The target was an S24 family peptidase from Helicobacter, possibly a single domain of it.

Target sequence: MTDRSLCLVSYKEREVKNGKIYAIRTNDGLFIKHCFIKDKSLELISANLNYEPLSYALNEVEIIGRIRGVMSPL

Starting antibody Fv, with each chain numbered sequentially: VH: QVQLVQSGAEVKKPGSSVKVSCRASGGAFRNYELSWVRQAPGQGLEWMGGIILIFGKAHYAQKFQGRVTITADASTSTAYMELSSLRSEDTAVYYCARSPGFDPGDQGIMKFYLAYWGQGTLVTVSS VL: AIRMTQSPSSVSASVGDRVTITCRASQSISKALAWYQQKPGKAPKLLIYSASSLQSGVPSRFSGSGSGTDFTLTISSLQPEDFATYYCQQTFSSIQTFGPGTKVDIK

A model of the two together, with the target as the first chain:
């Protein structure tokens, strides 16, 4: 993501579809990750394979919206 | 070396508006939240709102909803706070402040604590 | 919005004293809590983030602890430059809030 990019966010899409990219606000901060629901947990999958997936209780996060694209201004 | 440089002090009449600028340098302009915090004389810090720059959308504390507008211009690396319908109790120092940027080695997480602060802009509202 | 309180509102202390400031949130904020120092006429300065992590360049006499609703900032041995007002801030919610501040004065 370049320093001048905008993320195209669908704020209406707050029910997680597995494998899609969401902006998730947690107590640790905001993530933009591929998300998976496992039981009552939200799993965040890192693009960096050296990191384990992160897991948060669904009732302890805020799903901001789905990332639909990235837009770079000229 | 992140720097936030704000516009100069302003004297305003009640009922008018003020727009304070905050120019950011050092690092990418999009990878953080930029917040506006005010402090009336002798009072504590009051968070007004912020903009998550990569989303381009601002959000506001309830007290200021409808009177404050926070915007950003990536081409000039500048954020703005506009407060309308000014009253004498809006006399305060207005700070811009930003969170740390994304850290790719920290799983690409955006934090929200205010690591960097502008110098403040005194806005005086008097008749 | 999440309400933040601080105690005490002020404290008089001598150089070398241990100073403890508490911050309480109206609901659990996990560890999403920061501490700031502000000297008169200056912008606030970040001291502690994530409840207990020391910001780079901040002296080790500052420490933070707590989780959930109750948090503490401790200055283990007060120095002359530590006379200031201290604020906590929750960053758990998108709508963030500061505590009312604690003024630390020389005795």
């Amino acid at each position: 993501m370049t320093d001048r990019s905008l993320c195209l966010v669908s704020y209406k899409e707050r029910e997680v579809k597995n494998g899609k990219i969401y902006a998730i606000r947690t107590n640790d901060g905001l993530f933009i990750k591929h998300c998976f629901i496992k039981d009552k947990s939200l799993e965040l999958i890192s693009a960096n394979l050296n990191y384990e997936p992160l897991s948060y209780a669904l009732n302890e996060v805020e799903i901001i919206g789905r990332i639909r694209g990235v837009m770079s201004p000229l | 070396q992140v720097q936030l440089v704000q516009s100069g002090a302003e004297v305003k009449k009640p009922g008018s508006s003020v727009k304070v600028s905050c120019r950011a340098s050092g690092g990418a302009f999009r990878n953080y939240e930029l917040s506006w915090v005010r402090q009336a004389p002798g009072q504590g810090l009051e968070w007004m709102g912020g903009i998550i720059l990569i989303f381009g959308k601002a959000h506001y504390a309830q007290k200021f909803q409808g009177r404050v507008t926070i915007t950003a211009d990536a081409s000039t690396s500048t954020a703005y706070m506009e407060l309308s319908s000014l009253r004498s109790e809006d006399t305060a120092v207005y700070y811009c402040a930003r969170s740390p940027g994304f850290d790719p080695g920290d799983q690409g997480i955006m934090k929200f604590y205010l690591a960097y602060w502008g110098q403040g802009t005194l806005v005086t509202v008097s008749s | 919005a999440i309400r933040m309180t601080q105690s005490p509102s002020s404290v008089s202390a001598s150089v070398g004293d241990r100073v403890t400031i508490t911050c309480r949130a109206s609901q659990s904020i996990s560890k999403a809590l920061a501490w700031y120092q502000q000297k008169p006429g200056k912008a606030p300065k970040l001291l502690i983030y994530s409840a207990s992590s020391l910001q780079s360049g901040v002296p080790s006499r500052f420490s933070g602890s707590g989780s959930g609703t109750d948090f503490t900032l401790t200055i283990s041995s007060l120095q002359p430059e530590d006379f200031a007002t201290y604020y906590c801030q929750q960053t758990f919610s998108s709508i963030q809030t500061f505590g009312p501040g604690t003024k630390v004065d020389i005795k």

All structures and outcomes described here were computed, and no affinity was measured.

The first design carried L:p.Ala32Gly, which left predicted affinity essentially unchanged. (H: and L: mark the antibody's heavy and light chains; unprefixed residues belong to the target.) In CDR-L1, alanine and glycine both only grazed Asn27, so the methyl group appeared to contribute little. The starting antibody remained the parent sequence.

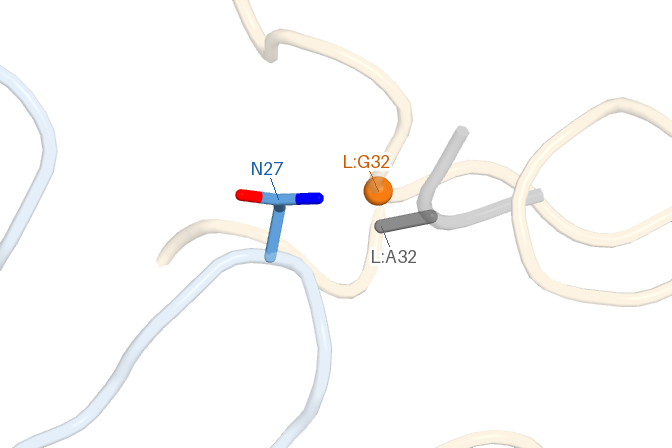
L:p.Ala32Gly beside Asn27, with the old side chain in gray, the new one in orange and target residues in blue. In every panel, a dashed line is a polar contact in that particular model; the discussion ignores those that don't recur across predictions.

With H:p.Phe112Leu, predicted affinity was higher, and this design became the parent sequence. The CDR-H3 leucine lay against Arg25, Gly29 and Leu30, as phenylalanine had. Elsewhere, H:Glu33 gained a salt bridge to Arg25, H:Phe55 reached Ile64 and H:Met110 packed against Leu30, while hydrogen bonds from H:Lys111 to Asp28 and L:Phe92 to Arg25 were lost. The smaller hydrophobic side chain may have let its neighbors settle more closely.

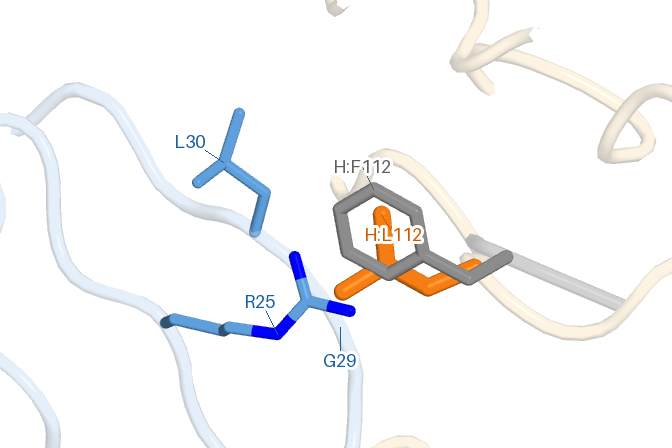
H:p.Phe112Leu with Arg25, Gly29 and Leu30.

The pair H:p.Arg30Asn and H:p.Ile109Arg was computed to be favorable and was carried forward. In CDR-H1, H:Asn30 gave up the arginine's contact with Asp3. In CDR-H3, isoleucine had rested on Gly29 and Phe31, whereas H:Arg109 lay against Asp28 and Phe31 and hydrogen-bonded to the Asp28 backbone. H:Ala74 also met Arg4, and H:Gln107 gained a hydrogen bond to Lys33. Arginine's long stem and polar tip plausibly suited a patch both aromatic and acidic, although neither mutation was tested alone.

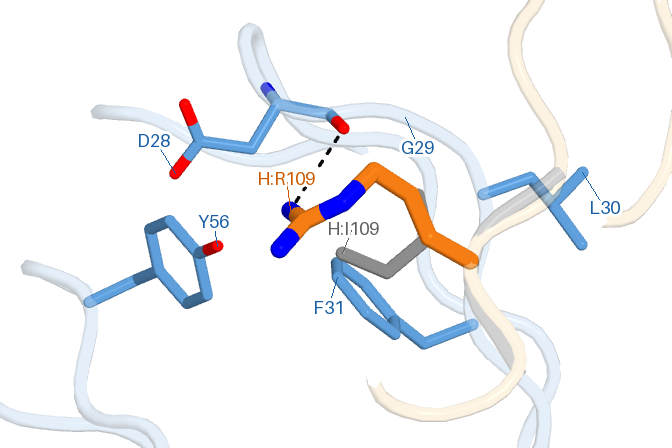
H:p.Ile109Arg with Asp28, Gly29, Leu30, Phe31 and Tyr56.

Combining H:p.Leu53Ile with L:p.Ser94Asp was predicted to diminish binding severely, and both were discarded. H:Leu53 in CDR-H2 had only brushed Leu6, while L:Ser94 in CDR-L3 had hydrogen-bonded to Glu62 through both backbone and side chain. The variant could not be placed reliably on the target, so its contacts were unknown. Repulsion between aspartate and Glu62 was one possible cause, but the isoleucine could also have contributed.

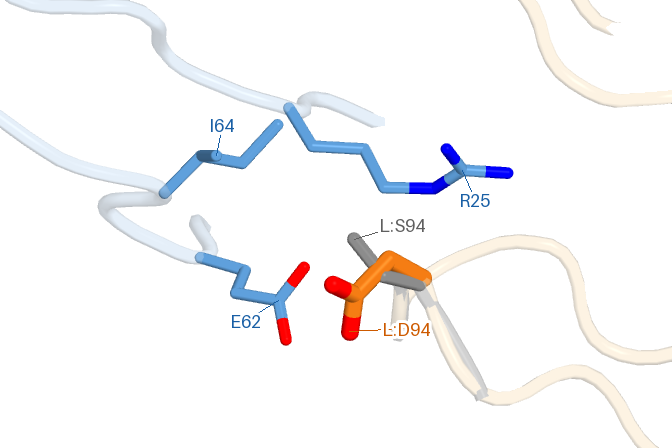
L:p.Ser94Asp, laid onto the parent's pose, with Arg25, Glu62 and Ile64.

H:p.Phe29Tyr together with L:p.Gln96Glu made little predicted difference, and the parent sequence was retained. Either ring at H:29 in CDR-H1 made only marginal contact with Asp3. In CDR-L3, L:Glu96 turned a glancing contact with Arg25 into a salt bridge, but H:Glu33 lost its own, and the H:Gln107 side chain lost its bond to Lys33. Arg25 seemed simply to have exchanged one acidic partner for another.

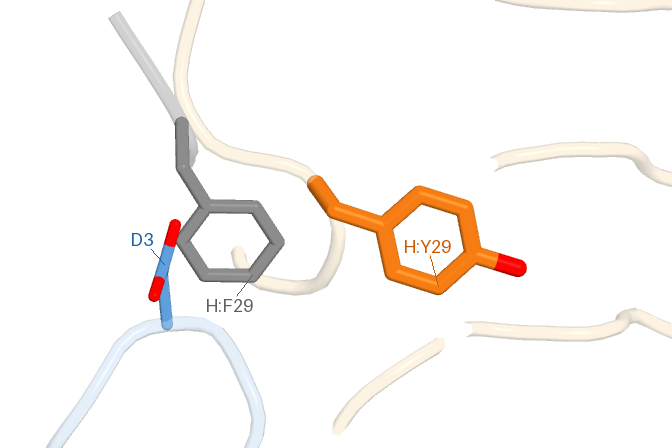
H:p.Phe29Tyr near Asp3, with the parent laid onto the new pose.

Three light-chain mutations, L:p.Ser30Thr, L:p.Ala32Gly and L:p.Thr91Tyr, were together predicted to boost binding, giving a new parent sequence. L:Thr30 in CDR-L1 kept the serine's hydrogen bond to Asn27 and added packing against Asn27 and Glu60, as might be expected from its extra methyl group. L:Gly32 withdrew from Asn27, while L:Phe92 came to rest on it. L:Tyr91 in CDR-L3 preserved a backbone hydrogen bond to Arg25. The gain may have reflected a better fit around Asn27, but could not be assigned to one mutation.

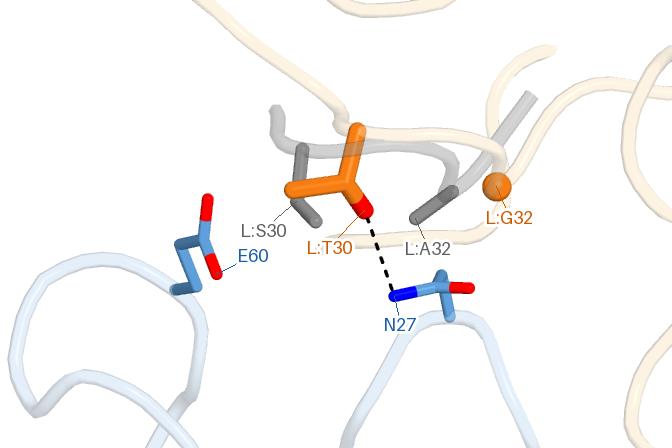
L:p.Ser30Thr and L:p.Ala32Gly with Asn27 and Glu60.

Predicted affinity was lower with H:p.Arg109Gly and L:p.Phe92Tyr, so neither was kept. Glycine lost the arginine's hydrogen bond and packing at Asp28, and only skimmed Leu30 and Phe31. L:Tyr92 stayed on Glu60 and bonded to the Asn59 backbone, but left Asn27. H:Lys111 took over the bond to Asp28, while those from H:Pro104 to Tyr51 and the H:Gln107 side chain to Lys33 disappeared. The new polar contacts apparently did not make up for the lost packing.

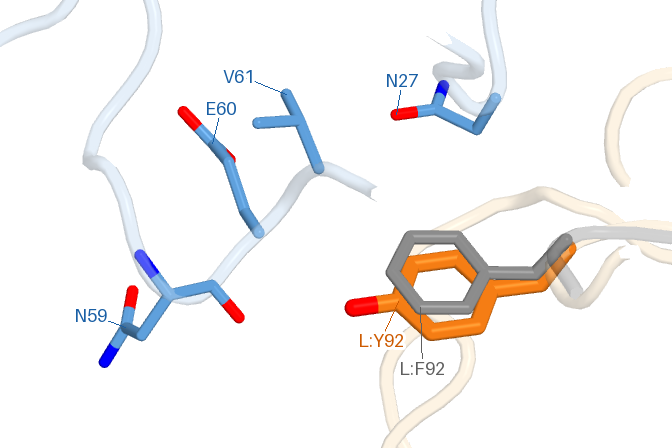
L:p.Phe92Tyr with Asn27, Asn59, Glu60 and Val61.

The single mutation H:p.Leu112Pro was computed to be strongly unfavorable and was rejected. Where leucine had packed against Arg25, Gly29 and Leu30, proline only just reached the first two. H:Ile52 gained contact with Leu30, but H:Arg109 lost its bond to Asp28. Proline probably underfilled the site, and its constrained backbone may have distorted CDR-H3.

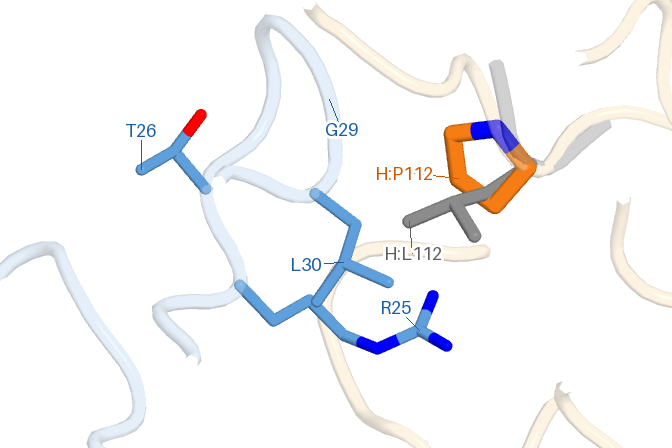
H:p.Leu112Pro with Arg25, Thr26, Gly29 and Leu30.

H:p.Phe102Tyr was expected to hurt binding greatly and was not adopted. This CDR-H3 phenylalanine had made no consistent contact with the target, whereas tyrosine packed against Ile32, so the contacts did not explain the decline. The added hydroxyl may have been poorly accommodated in nonpolar surroundings.

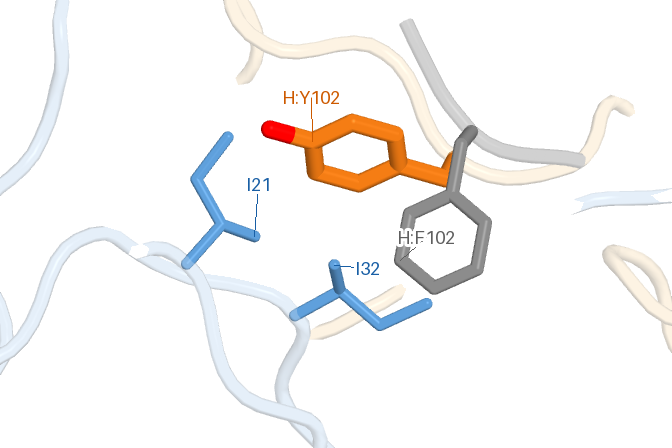
H:p.Phe102Tyr with Ile21 and Ile32, the parent laid onto the new pose.

For H:p.Leu53Lys, predicted affinity was much lower, and the parent sequence stood. Leucine's light touch on Leu6 vanished, as did the packing of L:Phe92 on Asn27. These losses seemed small for such an effect. The leucine may instead have supported the shape of CDR-H2, whose next two residues lay directly on the target.

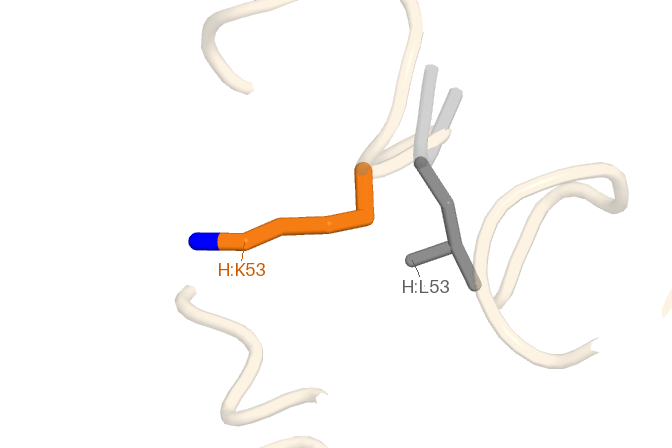
H:p.Leu53Lys, with the parent laid onto the new pose and no target residue close enough to draw.

Restoring three starting residues through H:p.Asn30Arg, H:p.Arg109Ile and L:p.Gly32Ala was computed to be unfavorable, and the design was dropped. H:Arg30 replaced a faint contact with Thr2 by packing on Arg4 and Leu6 and a bond to the Arg4 backbone, and L:Ala32 packed against Asn27 again. H:Ile109, however, held Phe31 without engaging Asp28, whose backbone bond passed to H:Lys111. H:Pro104 and H:Gln107 also lost hydrogen bonds. The result was consistent with a preference for arginine at H:109, without isolating it.

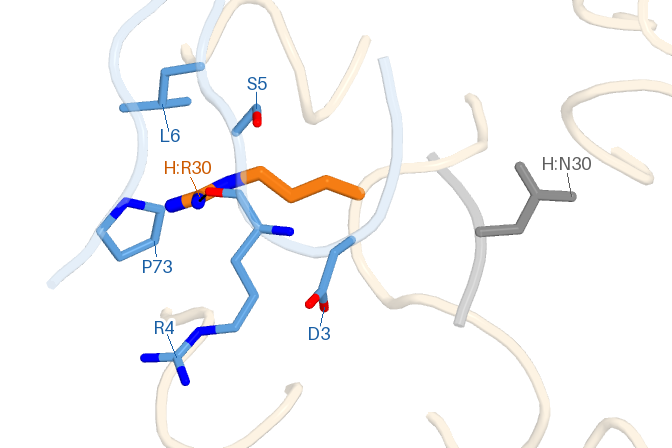
H:p.Asn30Arg with Asp3, Arg4, Ser5, Leu6 and Pro73, the parent laid onto the new pose.

On its own, H:p.Phe29Tyr was predicted to diminish binding sharply and was set aside. The weak contact with Asp3 disappeared, and both L:Thr30 and L:Phe92 stopped packing against Asn27, suggesting a shift of the whole antibody. The same mutation had been tolerated alongside L:p.Gln96Glu in an earlier parent sequence, so its cost appeared to depend on context.

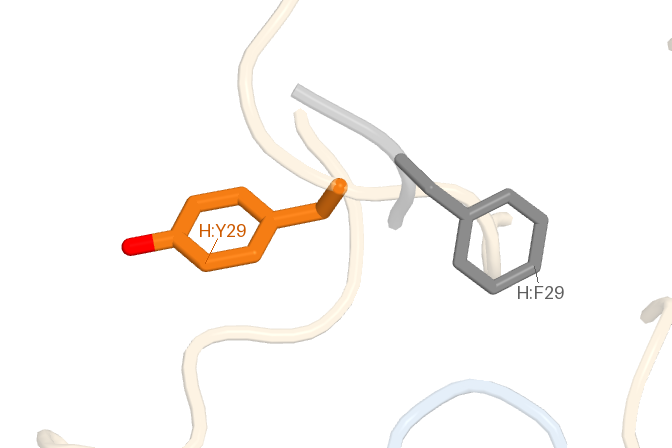
H:p.Phe29Tyr, with the parent laid onto the new pose and no target residue within drawing range.

A design bearing H:p.Asn31Val, H:p.Leu112Phe and L:p.Thr30Ser had far lower predicted affinity and was not pursued. Neither residue at H:31 in CDR-H1 engaged the target consistently. H:Phe112 kept the leucine's partners, but the salt bridge from H:Glu33 to Arg25 was lost, mirroring its earlier appearance with leucine. L:Ser30 lost the threonine's hydrogen bond and packing, and contacts of L:Phe92 with Glu60 and the L:Ser94 backbone with Glu62 also went. New contacts from H:Arg109 to Gly29 and L:Phe92 to Arg25 evidently did not compensate.

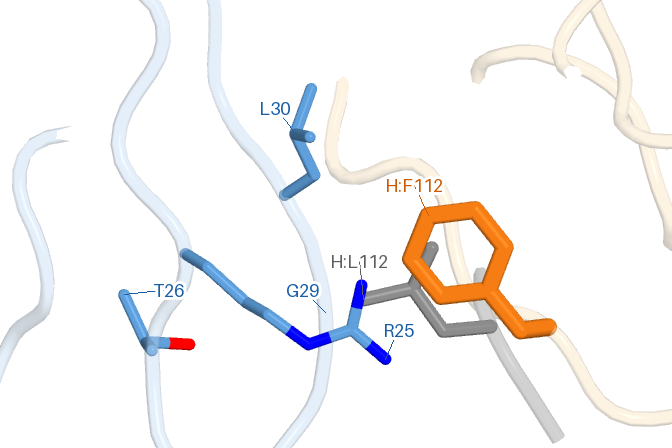
H:p.Leu112Phe with Arg25, Thr26, Gly29 and Leu30.

H:p.Gln107Met was computed to be roughly neutral, leaving the parent sequence in place. Glutamine had hydrogen-bonded to Lys33 and the Glu52 backbone and packed against Tyr51 and Leu54; methionine held none of these contacts. Instead, H:Asp106 formed a salt bridge with Lys33, H:Gly105 replaced H:Pro104 in bonding to Tyr51, and H:Gly108 paired with the Ile32 backbone. The tip of CDR-H3 seemed able to rearrange and recover what it had lost.

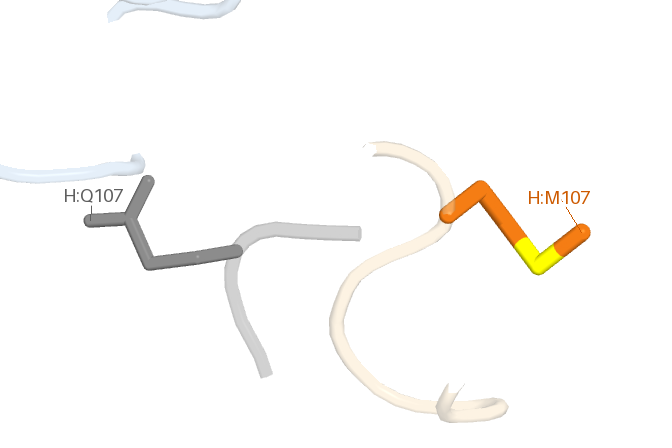
H:p.Gln107Met, with the parent laid onto the new pose and no target residue near enough to show.

The CDR-H2 mutations H:p.Leu53Lys, H:p.Ile54Gln and H:p.Phe55Glu were together expected to hurt binding severely and were rejected. H:Lys53 again lost touch with Leu6. H:Gln54 still lay against Cys7, but lacked the isoleucine's backbone hydrogen bond to it and its contact with Met1. Phenylalanine had covered Cys7, Val9, Ala23, Leu30 and Ile32, whereas H:Glu55 only grazed Val9 and Tyr11. A carboxylate was presumably ill suited to this hydrophobic patch, although the lysine alone had already caused a large predicted loss.

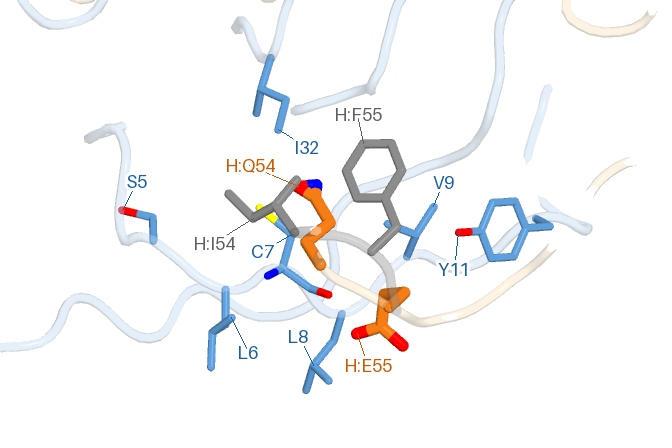
H:p.Ile54Gln and H:p.Phe55Glu with Ser5, Leu6, Cys7, Leu8, Val9, Tyr11 and Ile32.

The best design overall thus combined H:p.Arg30Asn, H:p.Ile109Arg, H:p.Phe112Leu, L:p.Ser30Thr, L:p.Ala32Gly and L:p.Thr91Tyr. Its predicted affinity was far higher than that of the starting antibody, with moderate confidence in the modelled interface.

Its sequence was: VH: QVQLVQSGAEVKKPGSSVKVSCRASGGAFNNYELSWVRQAPGQGLEWMGGIILIFGKAHYAQKFQGRVTITADASTSTAYMELSSLRSEDTAVYYCARSPGFDPGDQGRMKLYLAYWGQGTLVTVSS VL: AIRMTQSPSSVSASVGDRVTITCRASQSITKGLAWYQQKPGKAPKLLIYSASSLQSGVPSRFSGSGSGTDFTLTISSLQPEDFATYYCQQYFSSIQTFGPGTKVDIK

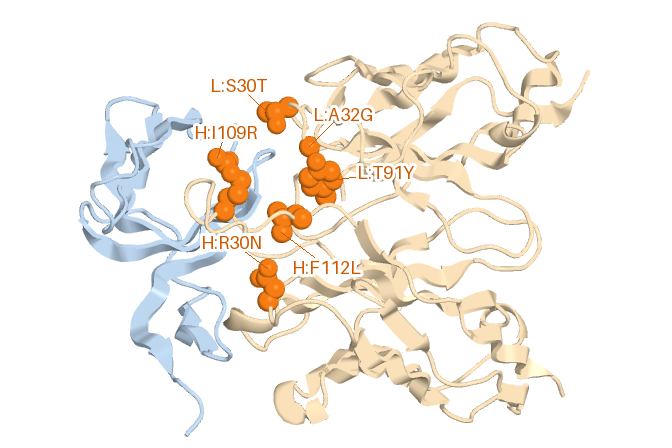
The final complex, with the target in pale blue, the antibody in pale orange and the side chains that differ from the start as orange spheres.

Taken together, the predictions favored hydrophobic side chains over the target's strands: H:Ile54 at Cys7, H:Phe55 on the patch around Val9, Leu30 and Ile32, H:Met110 against Leu30, and leucine rather than phenylalanine or proline at H:112. Around these, the favored designs placed arginine at H:109 beside Asp28 and Phe31, and an acidic partner, H:Glu33, at Arg25. They also set L:Thr30 and L:Phe92 against Asn27 and Glu60, backbone bonds from L:Tyr91 and L:Ser93 at Arg25, and a small neutral hydrogen-bonding residue, L:Ser94, at Glu62. Glutamine at H:107 was replaceable despite its many contacts.

The predictions disfavored proline at H:112, lysine at H:53, tyrosine at H:102 and, in the best design, tyrosine at H:29, even though the last three positions hardly contacted the target. On the weaker evidence of combined mutations, they also argued against stripping the side chain from H:109, introducing polar or charged residues at H:54 and H:55, and placing an acid opposite Glu62.